Designing an antibody Fv against a ubiquitin related modifier 1 family protein

An exposed leucine, just ahead of a tail of glycines, marks the site on this ubiquitin related modifier 1 family protein from Ruminiclostridium papyrosolvens. Beside it lie strands rich in hydrophobic side chains. All structures and binding effects here are predictions from evaluating modelled interfaces, not measurements.

Target sequence: MVNVEVSKAICDIGTRQIENSNITISEMLNLLSQESEVFRRNVFTEENEISSHILIFVNSSDYRAKGGADYVLNDNDDIKILALLGGG

Starting Fv: VH: EVQLVESGGGLVQPGGSLRLSCAASGFTLDDYFIHWVRQAPGKGLEWVASIHPRYGIISYADSVKGRFTISADTSKNTAYLQMNSLRAEDTAVYYCARSTPKIIEEELALVPGEFEYWGQGTLVTVSS VL: DIQMTQSPSSLSASVGDRVTITCRASQSIDDLLAWYQQKPGKAPKLLIYSASTLQSGVPSRFSGSRSGTDFTLTISSLQPEDFATYYCQQTYSVLSTFGQGTKVEIK

Computed backbone of the complex, before any changes:
């Protein structure tokens, strides 16, 4: 089980629990994007790249330090998706 | 001791290019925001660009978007400002400054923080 | 963009005077405001952050306060070394903005 917290500045979906821990960060973001178009537009660019105004922390470490979007979620991972304020 | 030293300023013609350097010592550049702030003669402070190398954050003021590129070389502990298509209104003293990002936990938001350390500046003059 | 409106643009004062400089944000920025002092030919120096927290090494005659989006820098008894230009800065957005500056001159 993985906990995902999302900044209200990105999308007002609060905290989610993901039962399948065998997915990547990229797959997790796609699942949340299927749930909410607002999430999709704020997290991804038109080129389907993760926006530079989004920060993703895995257990208090930036996901880039853990291999980036290909990082495979583990049980009890704590994921926080933060917004850079003013970055539009 | 924390130090920032700017270099690379000089006289350049309109349409020209110049690269400024901000050499950091006493801290690891990757862990902080580095900002460029300019001050035209007799005028106030104007933020230009910011970088956080570890988080991959880069931001620009509208007045310089598309013309200026901020970057960092972590092996040299140095940030850079590449300035292209220079205009007379770019004439200023250019400072680099450091801030520590702050996370607002209740908002899940990141803010740049105060500019605690500044270099002494380097003068850029854009004139025919 | 967050606009910072600073006033006055200049003032004249004598040593020992109480000086007050104000800065207004165009939107809520919480307490994420810094004050800087700049002397001619020098880089700005941080005085106050988080609206009211004094930076280490800054004399206690400097203080900051907040009421909503209105922010105040106060110098309780002006000293000769305090003649300088003062700037506020919102530190809420990465698209950072400074006030226009307040020049404090000797009368």

Binder residues carry H: (heavy chain) or L: (light chain), while target residues have no prefix. Numbering is sequential along each chain. Each step is compared with the parent, the best design so far.

1. Problem: What does H:R54W/H:A109M/H:L110A do? H:R54 grazes D62 and R64, and H:A109 touches L85. H:L110 packs against L55 and L84 and pairs its backbone with A83 and L85. Solution: The variant ranks far lower, with no reliable pose. Shortening H:L110 may leave a hydrophobic gap, though either enlarged residue could contribute.

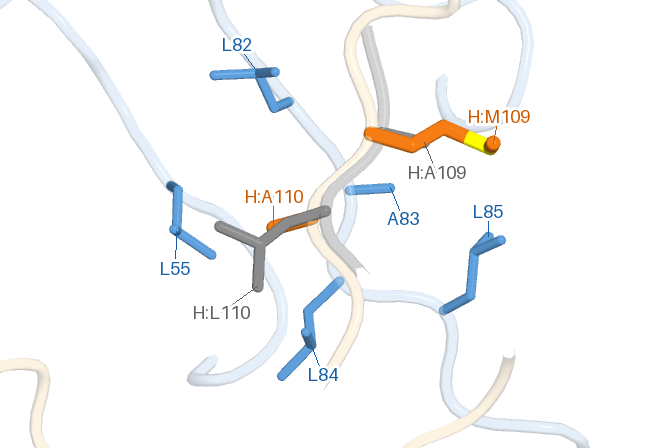
H:L110A and H:A109M near L55, A83, L84 and L85, with old side chains gray, new ones orange and target residues blue. These views use one predicted model apiece and draw its polar contacts as dashes; only those that persist from model to model count as bonds in the text.

2. Problem: How does H:D30S/H:I58K/H:A109V fare? Of the old residues, only H:A109 has a steady contact, with L85. Solution: It ranks higher and becomes the parent. H:V109 keeps that contact, H:S30 and H:K58 make none, and L:V94 gains G86. Valine may cover L85 better and suit an extended backbone, but its share of the gain is unknown.

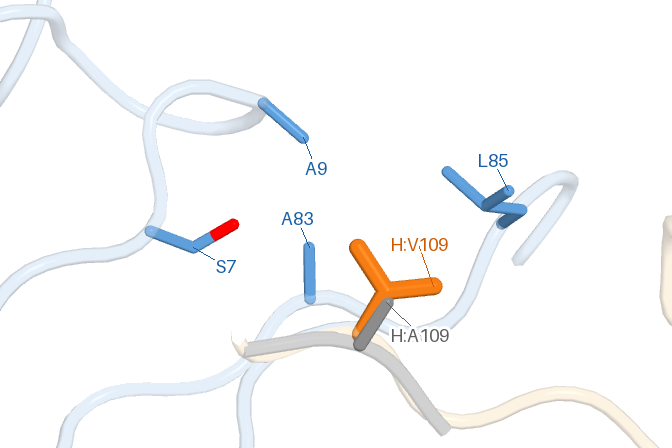
H:A109V near S7, A9, A83 and L85.

3. Problem: What follows from H:F33W/H:Y55F/L:L95K? H:F33 brushes L84, and L:L95 touches G86. H:Y55 lies against L55, F57 and D62, with a backbone hydrogen bond to R64. Solution: The design ranks lower. H:W33 packs against L84 and L:K95 still meets G86, but H:F55 loses D62. The tyrosine hydroxyl may suit that polar edge.

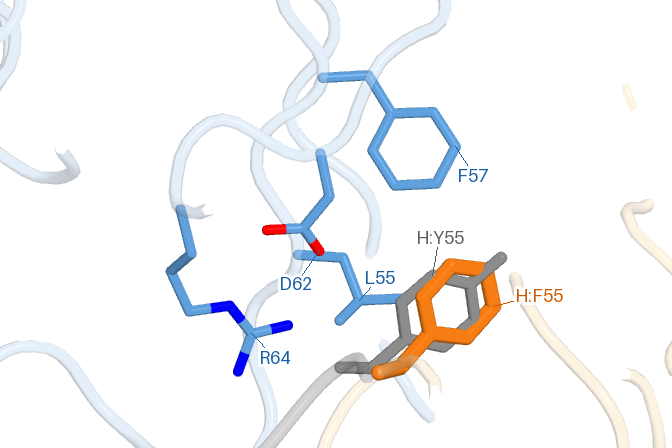
H:Y55F near L55, F57, D62 and R64.

4. Problem: What about H:I57Q/H:E107Q/L:S93H? H:I57 rests on L84, H:E107 has a backbone hydrogen bond with S7, and L:S93 skims L85 and G86. Solution: It ranks lower. Yet the S7 bond persists, H:Q57 touches H53 and L84, L:H93 packs against L85 and G86, and H:F33 gains L84. Polar glutamine may be a poor partner for L84.

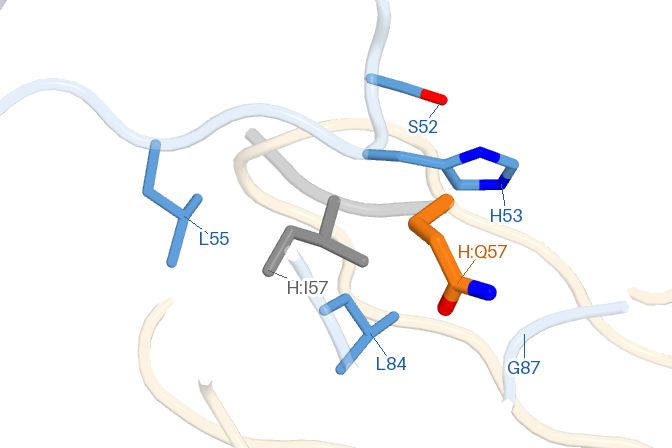
H:I57Q near H53, L55 and L84.

5. Problem: Where does H:Y55M/H:L108Y/L:Y92L land? H:Y55 covers L55, F57 and D62, and L:Y92 touches L85. H:L108, in CDR-H3, sits among E5, V6, S7, K80 and L82, with backbone hydrogen bonds to S7 and A83. Solution: It ranks far lower, and its placement is uncertain. Tyrosine may crowd the H:L108 niche, although two aromatic contacts are also replaced.

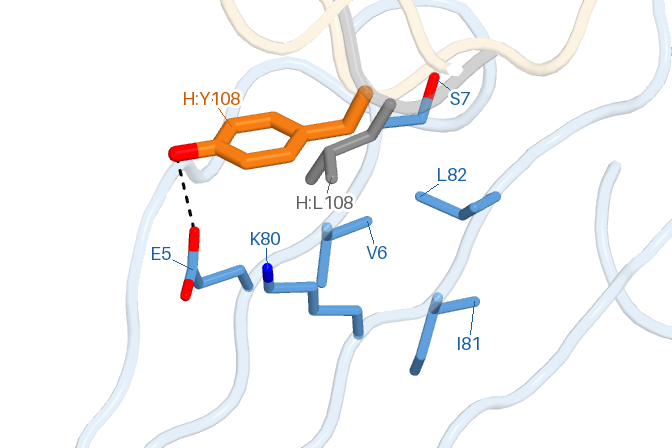
H:L108Y near E5, V6, S7, K80 and L82.

6. Problem: What comes of H:R54I/H:G56N/H:L108V? H:R54 lightly touches D62 and R64, H:G56 has no steady contact, and H:L108 fills its niche beside L82. Solution: This ranks far lower, without a dependable pose. Valine may be too short for the niche, and losing glycine could strain CDR-H2.

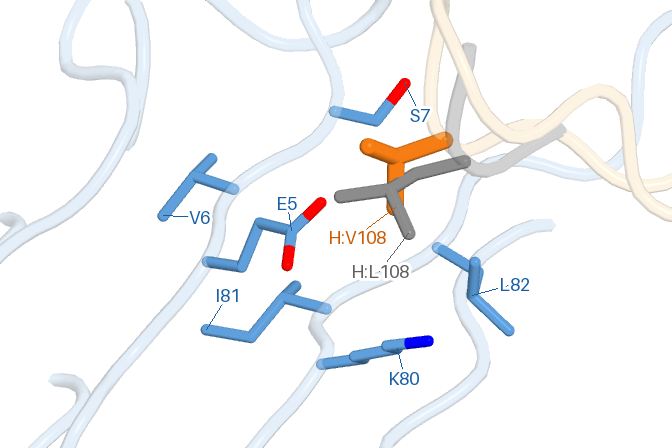
H:L108V near V6, S7, K80 and L82.

7. Problem: What is the effect of H:L110V/L:Y92S? In this parent H:L110 touches L84 and bonds to the A83 backbone, while L:Y92 lies against L85. Solution: The pair ranks lower. H:V110 contacts L55, L82 and L84 and pairs with A83 and L85, whereas L:S92 hardly reaches L85. Losing the ring's cover over L85 is the likelier cost.

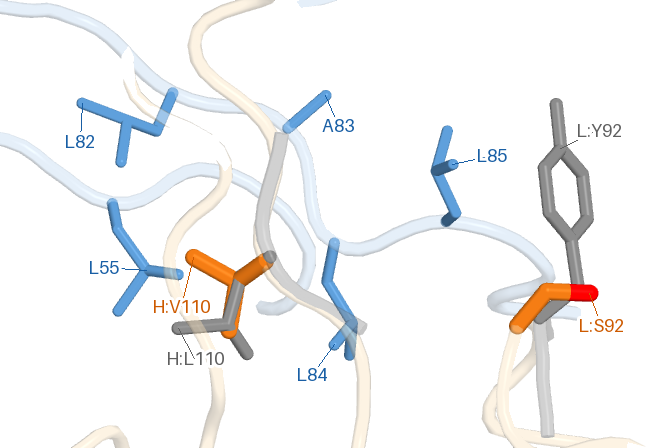
H:L110V and L:Y92S near L55, L82, A83, L84 and L85.

8. Problem: How does H:I103L/L:V94I compare? H:I103 touches F57 and L82. L:V94 touches L84 and G86 and pairs its backbone with L85. Solution: It ranks about level, so the parent stays. H:L103 loses F57, L:I94 keeps valine's contacts, and H:K58 and H:S59 gain hydrogen bonds to H53. Small gains and losses may cancel.

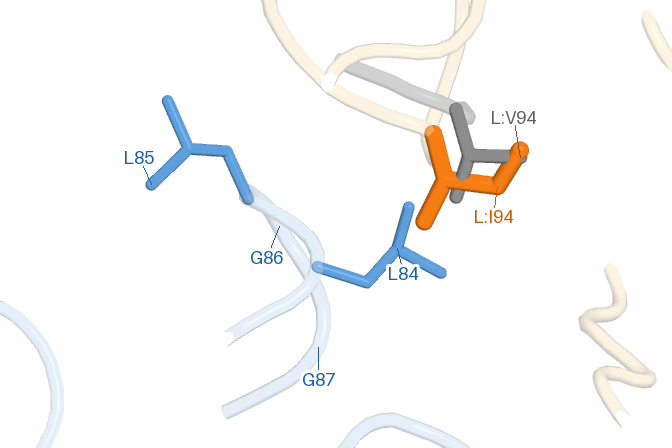
L:V94I near L84, L85 and G86.

9. Problem: What happens with H:R54D/H:L108F? H:R54 borders D62 and R64, and H:L108 nestles between V6 and L82. Solution: The result ranks far lower and has no trustworthy pose. A rigid ring may not fit where leucine does, and aspartate could repel D62.

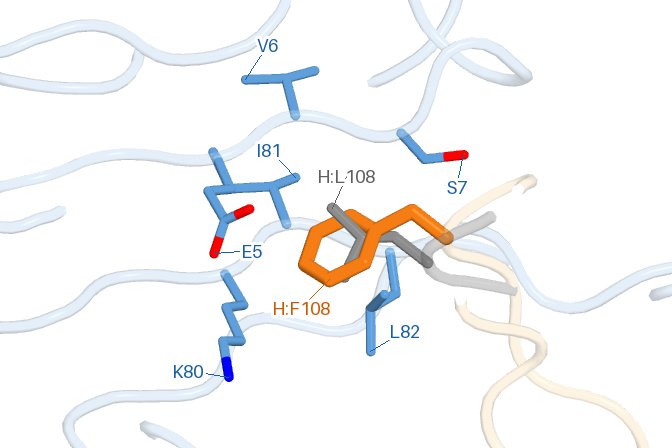
H:L108F near V6, S7, K80 and L82.

10. Problem: And H:L108G/L:V94F? H:L108 occupies its niche, while L:V94 lies along L84, L85 and G86. Solution: The variant ranks far lower, with no settled placement. Glycine would empty the niche and loosen the loop, and phenylalanine may crowd the target's tail.

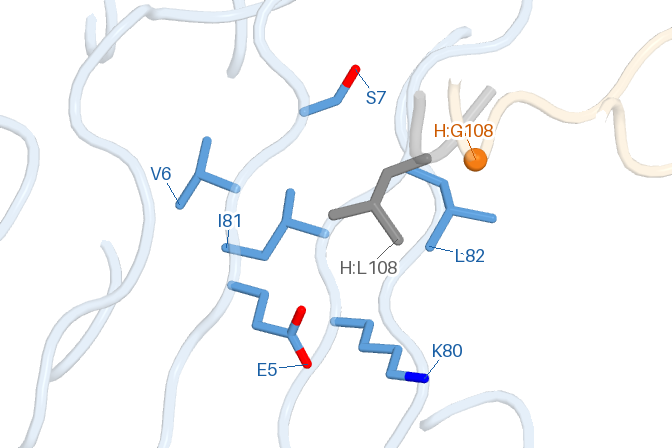
H:L108G, laid onto the parent's pose, near V6, S7, K80 and L82.

11. Problem: What does H:F33I/L:Y92K/L:S93R bring? H:F33 brushes L84, L:Y92 covers L85, and L:S93 skims L85 and G86. Solution: It ranks far lower, and no convincing pose emerges. Two positive charges beside hydrophobic L85 are a plausible cause.

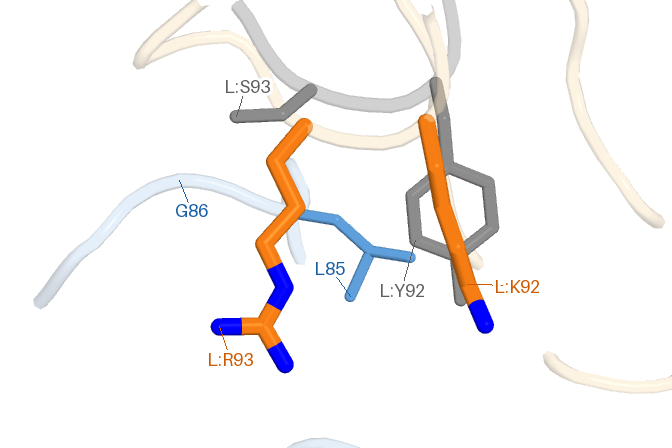
L:S93R and L:Y92K near L85 and G86.

12. Problem: How does H:I57F/H:S59A/H:L108V do? H:I57 touches L84, H:S59 has no steady partner, and H:L108 sits beside V6 and L82. Solution: Lacking a reliable pose, it ranks far lower. H:L108V recurs from step 6 with different companions, which strengthens the suspicion that valine underfills the niche.

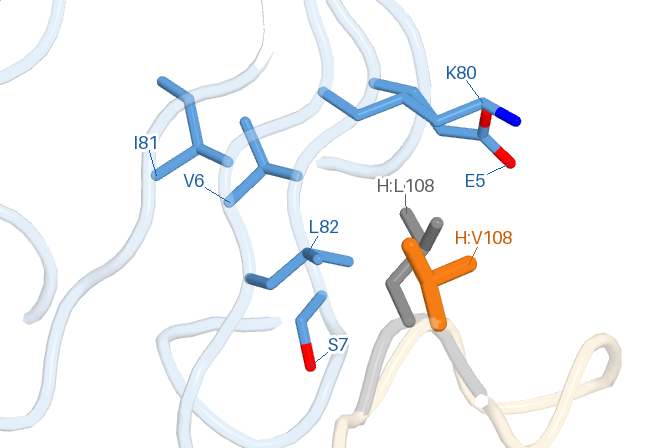
H:L108V near E5, V6, S7 and L82.

13. Problem: What results from H:I57T/H:S59P/H:E107R? H:I57 meets L84, H:S59 has no lasting contact, and H:E107 bonds to S7 through the backbone. Solution: It ranks far lower. The new residues keep the same contacts and H:F33 gains L84, so contacts do not explain the drop. Proline may distort CDR-H2, or the charge reversal may be unwelcome.

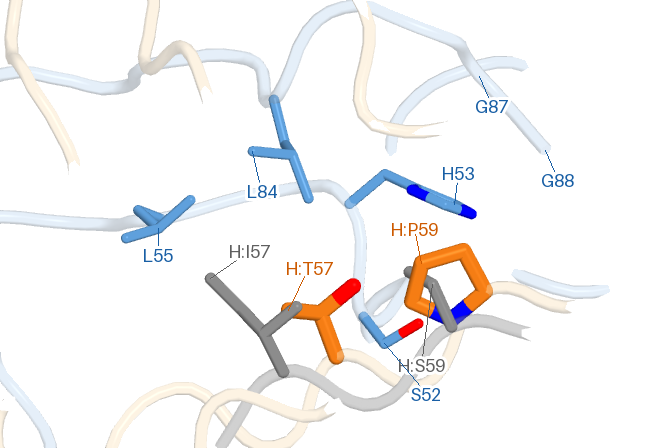
H:I57T and H:S59P near H53, L55 and L84.

14. Problem: Where does L:S93I/L:V94I stand? L:S93 only grazes L85 and G86, while L:V94 touches L84 and G86 and pairs with L85. Solution: This pair ranks higher and is the new parent. L:I93 packs against L85 and G86, L:I94 retains valine's contacts, and L:L95 slips from G86. Hydrophobic cover from L:I93 probably helps, since histidine made similar contacts in step 4 without an overall gain.

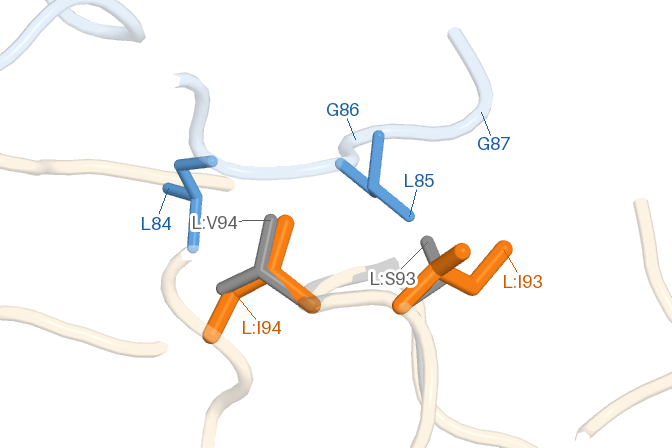
L:V94I and L:S93I near L84, L85 and G86.

15. Problem: What does H:Y55G/H:L110G/L:L95I change? H:Y55 covers L55, F57 and D62. H:L110 touches L55 and L84 and pairs with A83, and L:L95 grazes G86. Solution: The design ranks far lower, its pose unresolved. The glycines presumably strip away the packing around L55.

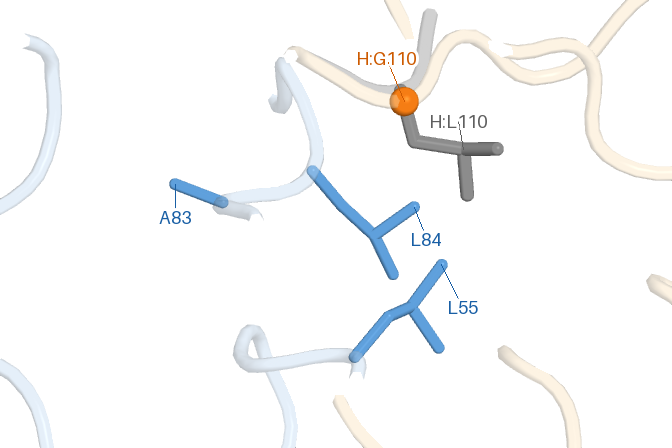
H:L110G near L55, A83 and L84.

16. Problem: What of H:E105H/H:L108F/L:Y92F? H:E105 forms a salt bridge with K80, H:L108 fills its niche, and L:Y92 rests on L85. Solution: It ranks far lower, with no dependable placement. As in step 9, phenylalanine may overfill the niche, though histidine also gives up the negative charge facing K80.

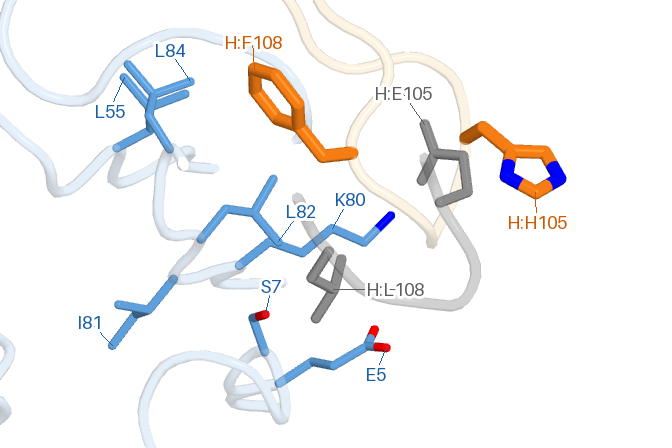
H:L108F and H:E105H near S7, K80 and L82.

17. Problem: How does H:H52L/H:R54K/L:L95S turn out? H:H52 has no steady contact, H:R54 brushes R64, and L:L95 brushes G86. Solution: It ranks higher and takes over as parent. H:K54 still brushes R64, H:L52 and L:S95 have no steady partner, and H:L108 loses V6. The contacts offer no explanation, though the loops may be better supported.

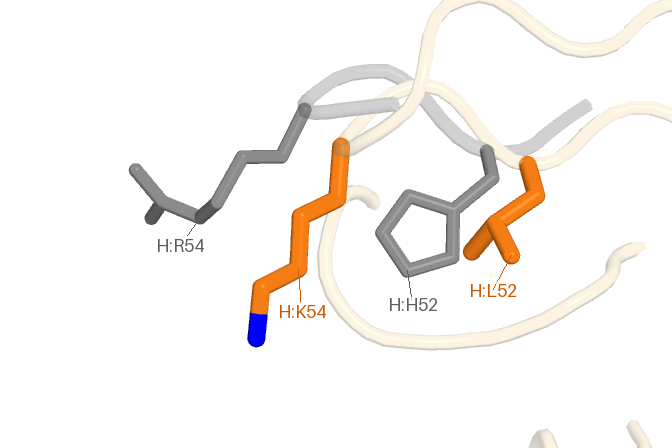
H:R54K and H:H52L, with no target residue close enough to draw.

18. Problem: What follows from H:V111I/H:E116D/L:S96A? H:V111 skims L85, and the other two have no steady contact. Solution: The ranking is essentially unchanged, and the parent stays. None of the new residues holds a contact, although H:K58 gains a backbone hydrogen bond with S52. These conservative substitutions probably lie too far out to matter.

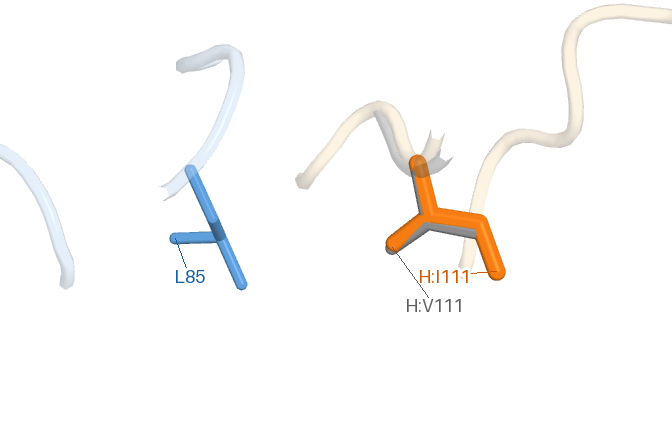
H:V111I near L85.

The best design comes from step 17. It carries H:D30S/H:H52L/H:R54K/H:I58K/H:A109V and L:S93I/L:V94I/L:L95S, ranks far higher than the start, and has a confidently predicted interface.

Final Fv: VH: EVQLVESGGGLVQPGGSLRLSCAASGFTLSDYFIHWVRQAPGKGLEWVASILPKYGIKSYADSVKGRFTISADTSKNTAYLQMNSLRAEDTAVYYCARSTPKIIEEELVLVPGEFEYWGQGTLVTVSS VL: DIQMTQSPSSLSASVGDRVTITCRASQSIDDLLAWYQQKPGKAPKLLIYSASTLQSGVPSRFSGSRSGTDFTLTISSLQPEDFATYYCQQTYIISSTFGQGTKVEIK

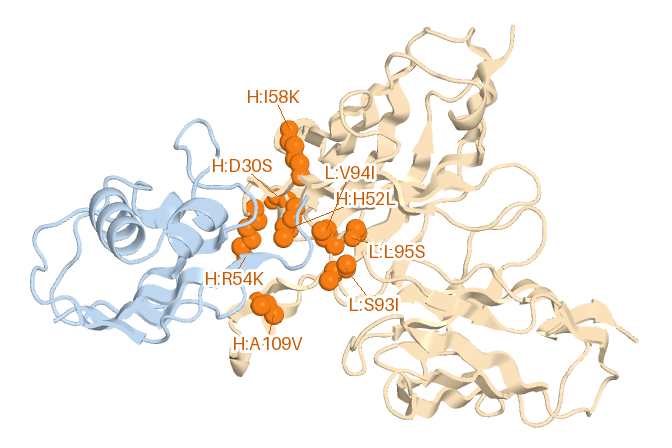
The final complex, with the target pale blue, the binder pale orange and side chains that differ from the start as orange spheres.

The predictions favor a binder that pairs backbone with A83 and L85, through H:L108, H:L110 and L:I94, and covers the neighbouring leucines with hydrophobic side chains. Leucine is preferred at H:108, between S7, K80 and L82. Every variant with a smaller or aromatic residue there ranks far lower, though each carries other substitutions too.

L55 and L84 favor the aliphatic H:L110 and H:I57, while F57 is met by H:I103 and H:Y55, whose tyrosine also reaches D62. Around L85, the models favor aromatic L:Y92 with branched H:V109, L:I93 and L:I94. The changes to avoid are replacing H:L108, shrinking H:Y55 or H:L110 to very small residues, and putting polar or charged side chains at H:57, L:92 or L:93.